# Side-chain swaps in a minibinder against a DUF1904 protein

The target was a DUF1904 domain-containing protein from Shewanella.

Target sequence: MPHISMRGLPQAVVAELSQTLLQSLAAICKGKAESFTLDWIPSISYRNGRIDQRFVQIELLWFPVDPDIHLKVEQTIRLAVTEAYPELTQIAVMFLSLTPSASYRGGQHV

Starting binder: MAERKIEVAEGLTLYVLPDGRIAVEYRPGLMVIFSGMDPLETVDFVLAVLDGRYAPPRVKELMDEARRRALRRVLRELREERRRR

Here is the predicted structure of the unmutated complex.
Amino acid sequence: MPHISMRGLPQAVVAELSQTLLQSLAAICKGKAESFTLDWIPSISYRNGRIDQRFVQIELLWFPVDPDIHLKVEQTIRLAVTEAYPELTQIAVMFLSLTPSASYRGGQHV
Amino acid sequence: MAERKIEVAEGLTLYVLPDGRIAVEYRPGLMVIFSGMDPLETVDFVLAVLDGRYAPPRVKELMDEARRRALRRVLRELREERRRR
Repeated sequence: MPHISMRGLPQAVVAELSQTLLQSLAAICKGKAESFTLDWIPSISYRNGRIDQRFVQIELLWFPVDPDIHLKVEQTIRLAVTEAYPELTQIAVMFLSLTPSASYRGGQHV
Repeated sequence: MAERKIEVAEGLTLYVLPDGRIAVEYRPGLMVIFSGMDPLETVDFVLAVLDGRYAPPRVKELMDEARRRALRRVLRELREERRRR
């Protein structure tokens, strides 16, 4: 079940994104939007001892899919965020995929 | 797909995508795709985030720093190749 966390965006922007973005992502993955979860994560980022809020960070906890799906998902997210948040300068979309060896169901590696 | 694939270190692979995006496989199963105005600065930020969230304890932290330096070197080399054109 895909889970999305968004850092570096105002809460209102994430709420706006939640209206249509999950349906678009589900279509790419041939799944259902209600299987997706989306969290807004308030954060203050520091770098070299100073506050650094230049990056939008989007993290997807995701089951393994081919790279073409990752590329389409990143593009869809980036375009949606750009539309909802014109101040966007930099964005990173991070895919954390569960591997069969990371799954402990029955100790099986597939 | 990737236009160019570079194994920077064991488990760390850089992909240069046809549309100018950069993808970094930080380890198997952890892929980051990013866009921005400065690829080197973005990579530094992304690696710092990944190290803070997913890096194992203290011993591997030194290995991850070596991997960051290797990745920065590769990106700098790619930047210089483009400037010679």

All structures and binding effects described here were computed rather than measured.

## The first helix, the pairing strand and nearby loops

The first mutant made the swaps F45->G/L50->F/Y54->S in the starting binder, the initial reference. F45, in the first helix, had rested against target F55, while L50 and Y54 had no steady partners. The modelled complex appeared far less stable than the reference. No reliable pose emerged. Glycine may have cost both packing and helix stability, though no swap was isolated.

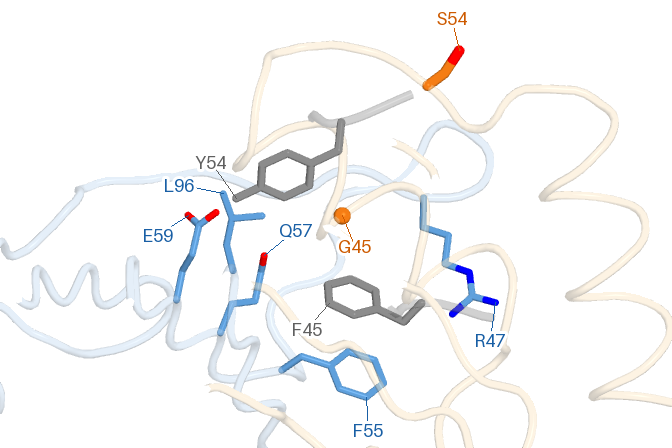
Y54->S and F45->G overlaid on the earlier pose, with old side chains gray, new ones orange and target R47, F55, Q57, E59 and L96 blue. Throughout, dashed lines are the polar contacts of just the one model drawn; the discussion ignores those that don't recur across predictions.

S35->W changed the binder's fourth strand, which paired with the target, at a residue hydrogen-bonded backbone to backbone with target I91. Incorporating it was predicted to reduce affinity. The binder's placement became uncertain, perhaps because tryptophan crowded the strand's end.

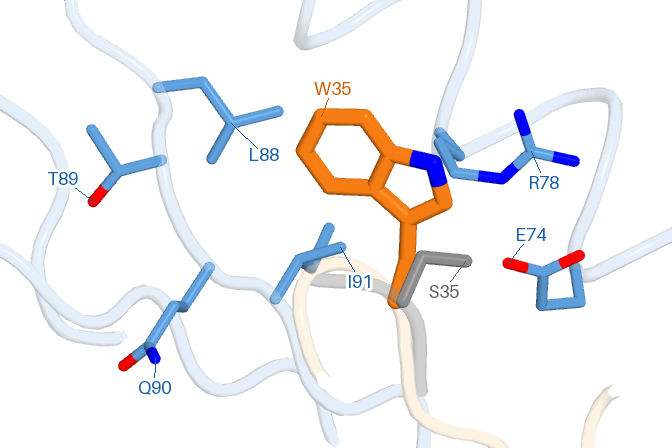
S35->W near target E74, R78 and I91.

G11->K altered a loop residue with no lasting target contact. Carrying it, the binder was impaired in predicted binding. Contacts offered no explanation and the pose was unresolved, but the loop may have needed glycine's backbone freedom.

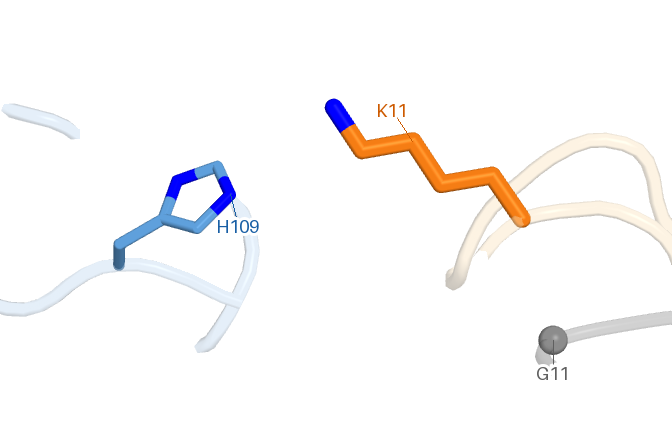
G11->K near target H109.

M31->E replaced a strand residue whose backbone paired with target F95. The computed complex appeared less stable than the reference. Its geometry was uncertain, but a carboxylate plausibly suited that aromatic neighbour less than methionine had.

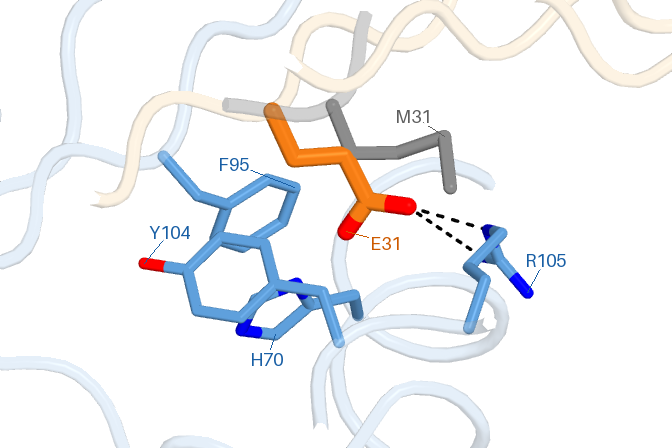
M31->E near target H70, F95, Y104 and R105.

Y54->H changed a loop tyrosine that lacked a steady partner. The swap was expected to lower affinity. No dependable pose resulted, and the earlier contacts did not explain the loss.

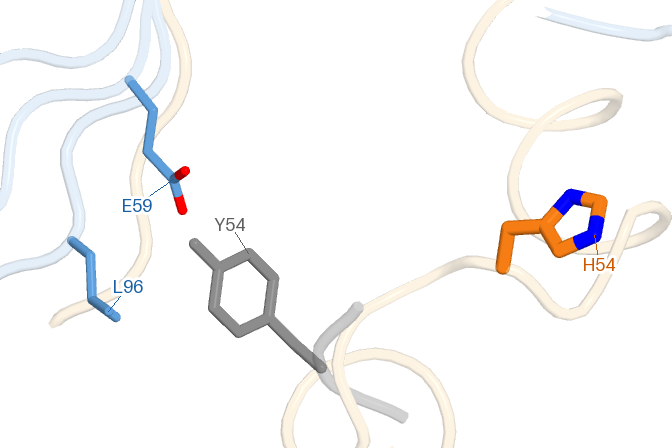
Y54->H overlaid on the earlier pose, near target E59 and L96.

F45->Y/L50->M/Y54->N changed the ring touching target F55 and two residues without regular contacts. Relative to the reference, predicted binding was impaired. The binder could not be placed reliably, and since Y54 was sensitive on its own, the added hydroxyl at 45 was not necessarily responsible.

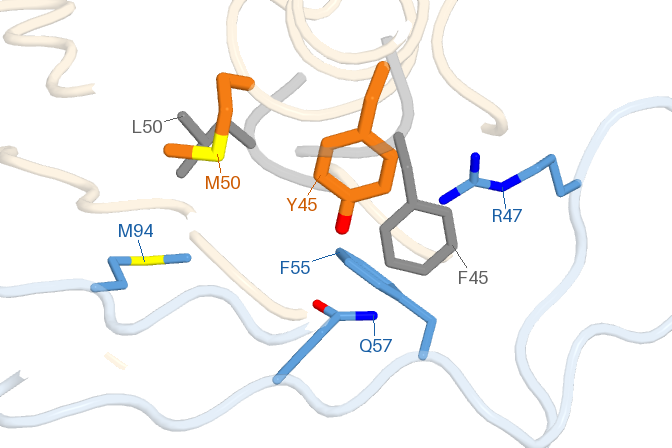
F45->Y and L50->M near target R47, F55, Q57 and M94.

M37->E/V49->F replaced a loop methionine that grazed target Q90 and a helix valine with no steady contact. The modelled complex appeared more stable, and this mutant became the reference. E37 lay against target T89 and formed a backbone hydrogen bond with it, while F49 reached target M94. Binder M31 also settled against target F95, and binder D38 and E41 engaged target Q90. Extended backbone pairing and better coverage of a nonpolar methionine may both have helped.

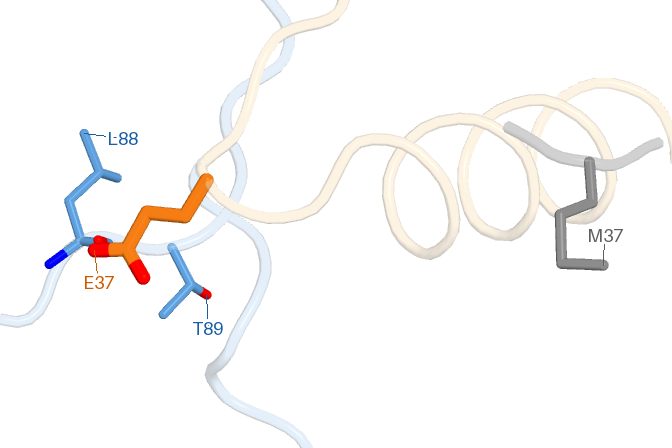
M37->E near target L88 and T89, with the old binder overlaid on the new pose.

## The strand's centre and the binder's periphery

I33->F/F49->L changed the ring on target M94 and a strand isoleucine nestled among target H70, L71, E74 and F95, its backbone paired with target V93. Incorporating both was predicted to reduce affinity sharply. No trustworthy pose remained. Phenylalanine may have overfilled the space at 33, leucine may have covered target M94 poorly, or both.

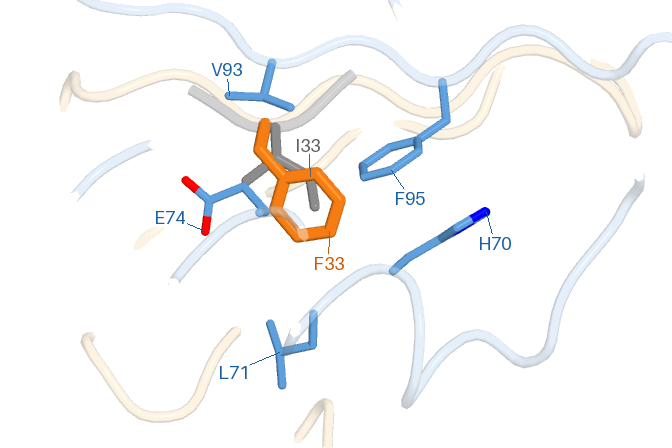
I33->F among target H70, L71, E74, V93 and F95.

R82->L altered a third-helix residue with no steady target contact. The binder was improved in predicted binding and became the reference. L82 found no partner either. Elsewhere, binder L30 met target M94 and binder Y54 met target R47, while the recently gained contacts of M31, D38 and E41 disappeared. The benefit was presumably indirect, and the contacts did not clearly explain it.

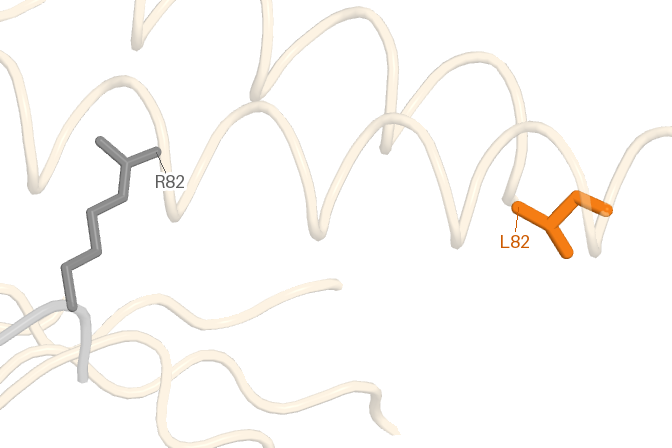
R82->L, with the old binder overlaid on the new pose and no target residue near enough to draw.

I33->E put an acid where isoleucine had touched target H70, L71, E74 and F95. The computed complex appeared far less stable than the reference. E33 kept the backbone bond to target V93 but leaned only on target E74, a like charge, and binder S35 lost hydrogen bonds to target E74 and R78. Repulsion and lost nonpolar packing were the likely causes.

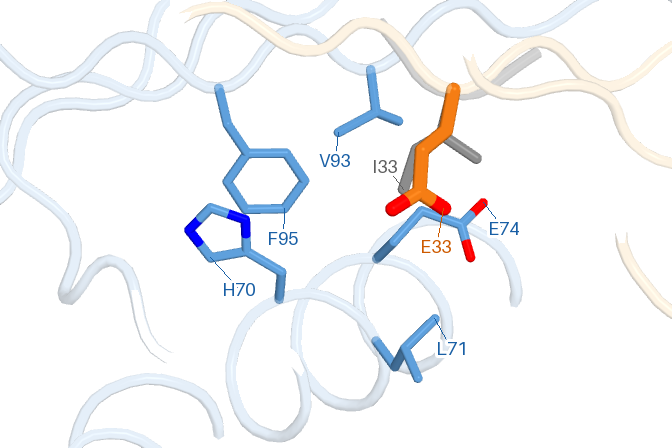
I33->E among target H70, L71, E74, V93 and F95.

In L17->W/L30->V/E41->D, L17 had touched target L71, L30 had touched target M94 and L96, and E41 had lacked a steady partner. Together the swaps were predicted to boost affinity, and all were carried into the reference. W17 stayed on target L71, V30 only brushed target F95 and L96, and D41 hydrogen-bonded to target Q90. Binder R58 gained target L61, although binder I33 lost target H70 and F95, and binder S35 lost its bond to target E74. The broader ring or the shorter acid's new bond may have outweighed those losses.

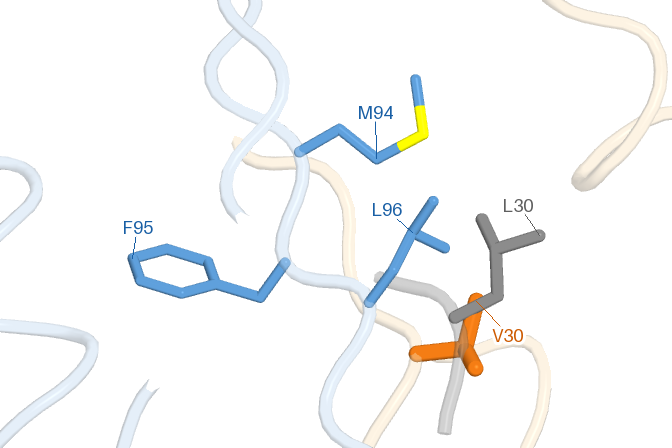
L30->V beside target M94, F95 and L96.

## The strand's end and the flanking loops

S35->L/F45->N/Y54->K changed three engaged residues. S35 paired with target I91, and F45 now lay on target Q90, I91 and A92. Y54 touched target F55 and hydrogen-bonded to target R47 and, through its backbone, target Q57. Predicted binding was severely impaired. No credible pose was obtained, and removing two aromatic rings plausibly contributed, as might added bulk at 35.

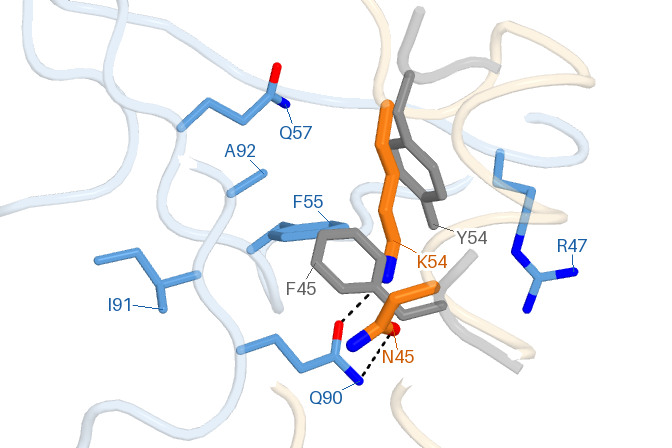
Y54->K and F45->N near target R47, F55, Q57, Q90 and A92.

E37->K reversed the charge of the residue lying against target T89. The modelled complex appeared about as stable as the reference, which was retained. K37 lost the packing but kept the backbone hydrogen bond, suggesting that the main chain mattered more here than charge.

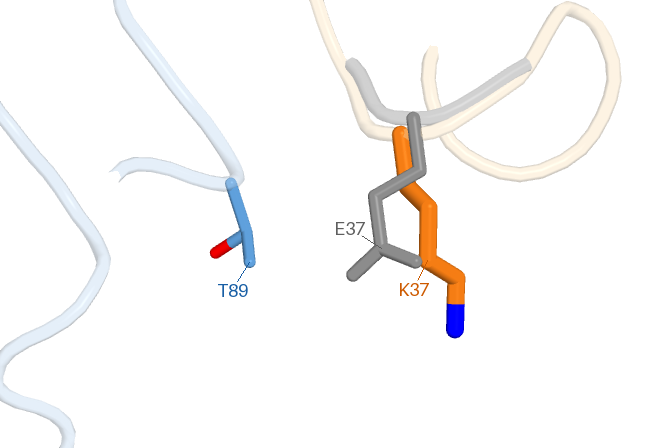
E37->K beside target T89.

I33->R/F34->L replaced strand neighbours: I33 touched target E74 and paired with target V93, while F34 covered target A92. The pair was expected to cut affinity greatly. The pose became unreliable. Arginine could in principle have paired with target E74, but any such attraction apparently failed to offset its bulk or the missing ring at 34.

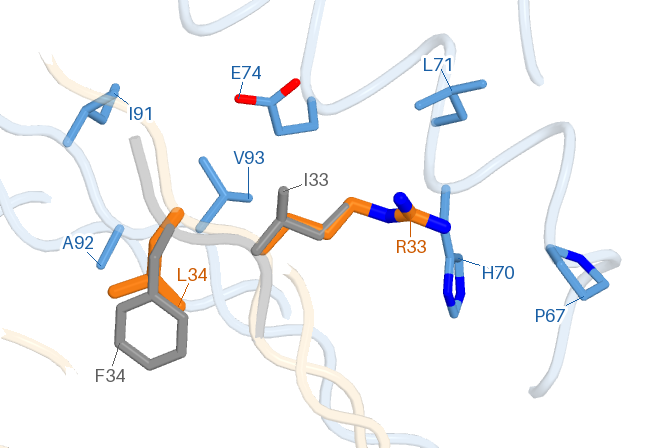
I33->R and F34->L near target L71, E74, A92 and V93.

In F34->Y/Y54->N/V59->Q, F34 had covered target A92, Y54 had engaged target R47, F55 and Q57, and V59 had no regular contact. The binder was impaired in computed binding. Y34 still covered target A92, Q59 remained unengaged, and binder F49 gained target Q57. N54 touched target S45 and F55 without the tyrosine's hydrogen bonds, a plausible but unisolated cause.

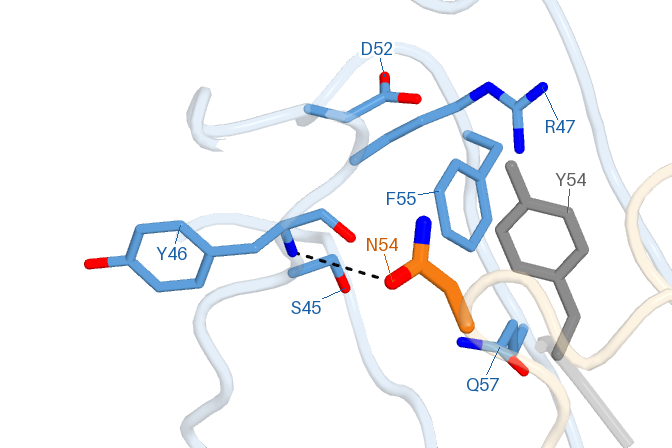
Y54->N near target S45, R47, F55 and Q57.

V32->S/F34->L shrank the residues resting on target M94 and A92, respectively. The modelled complex appeared far less stable than the reference. S32 only skimmed target V93 and M94, L34 still met target A92, and binder R58 lost target L61. Alternating strand residues point the same way, so these swaps probably thinned a single hydrophobic surface.

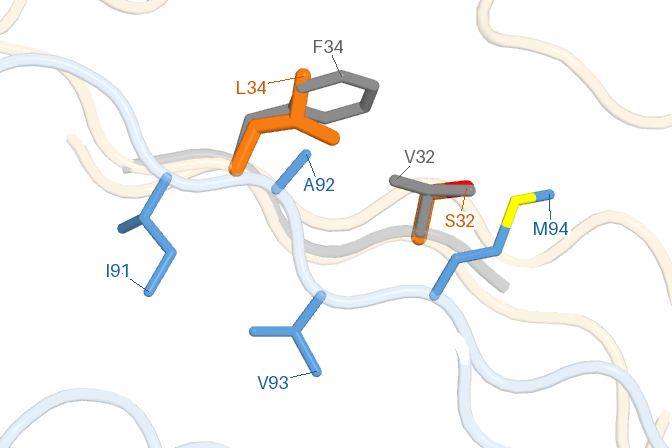
V32->S and F34->L along target I91, A92, V93 and M94.

S35->A removed the hydroxyl from the residue paired with target I91. It was predicted to leave affinity essentially unaltered and was not kept. The backbone bond persisted, and binder R58 picked up target L98. Set beside the tryptophan mutant, this suggested that small size mattered more than the hydroxyl.

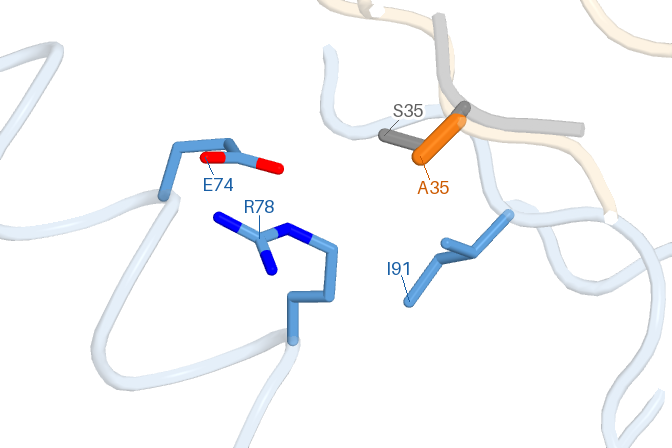
S35->A near target E74, R78 and I91.

## The whole interface

The best design carried L17->W/L30->V/M37->E/E41->D/V49->F/R82->L and was predicted to bind far better than the start.

Final binder: MAERKIEVAEGLTLYVWPDGRIAVEYRPGVMVIFSGEDPLDTVDFVLAFLDGRYAPPRVKELMDEARRRALRRVLRELREELRRR

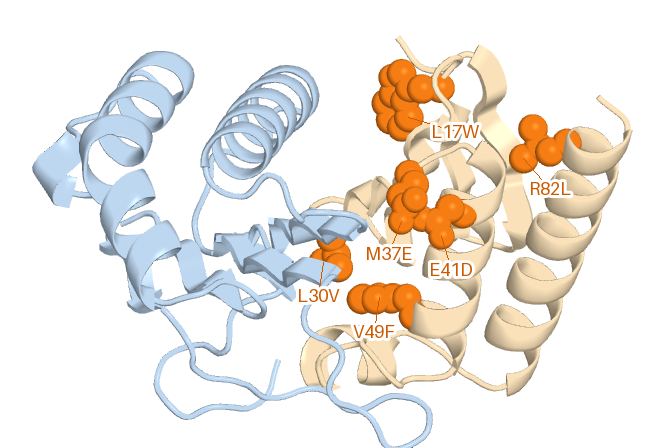
The final complex, with the target pale blue, the binder pale orange and side chains that differ from the start as orange spheres.

The predictions favored a binder that extended the target's sheet, with the backbones of G29, M31, I33, S35 and E37 bonded to target S97, F95, V93, I91 and T89, respectively. Along that strand they preferred methionine over an acid at 31, isoleucine at 33 and a small residue at 35, while 37 accepted either charge.

They also favored hydrophobic cover for the target's strand, with binder V32 and F49 on target M94 and binder F34 and F45 on target A92. Around these, binder W17 met target L71, D41 bonded to target Q90, and Y54 engaged target R47, F55 and Q57. Most of these preferences rested on combined swaps, whereas L82 helped alone, for unclear reasons.

The changes to avoid, by these predictions, were charge or bulk at 33, a large residue at 35, replacement of G11 or Y54, and combinations that made 32, 34, 45 or 49 smaller or more polar.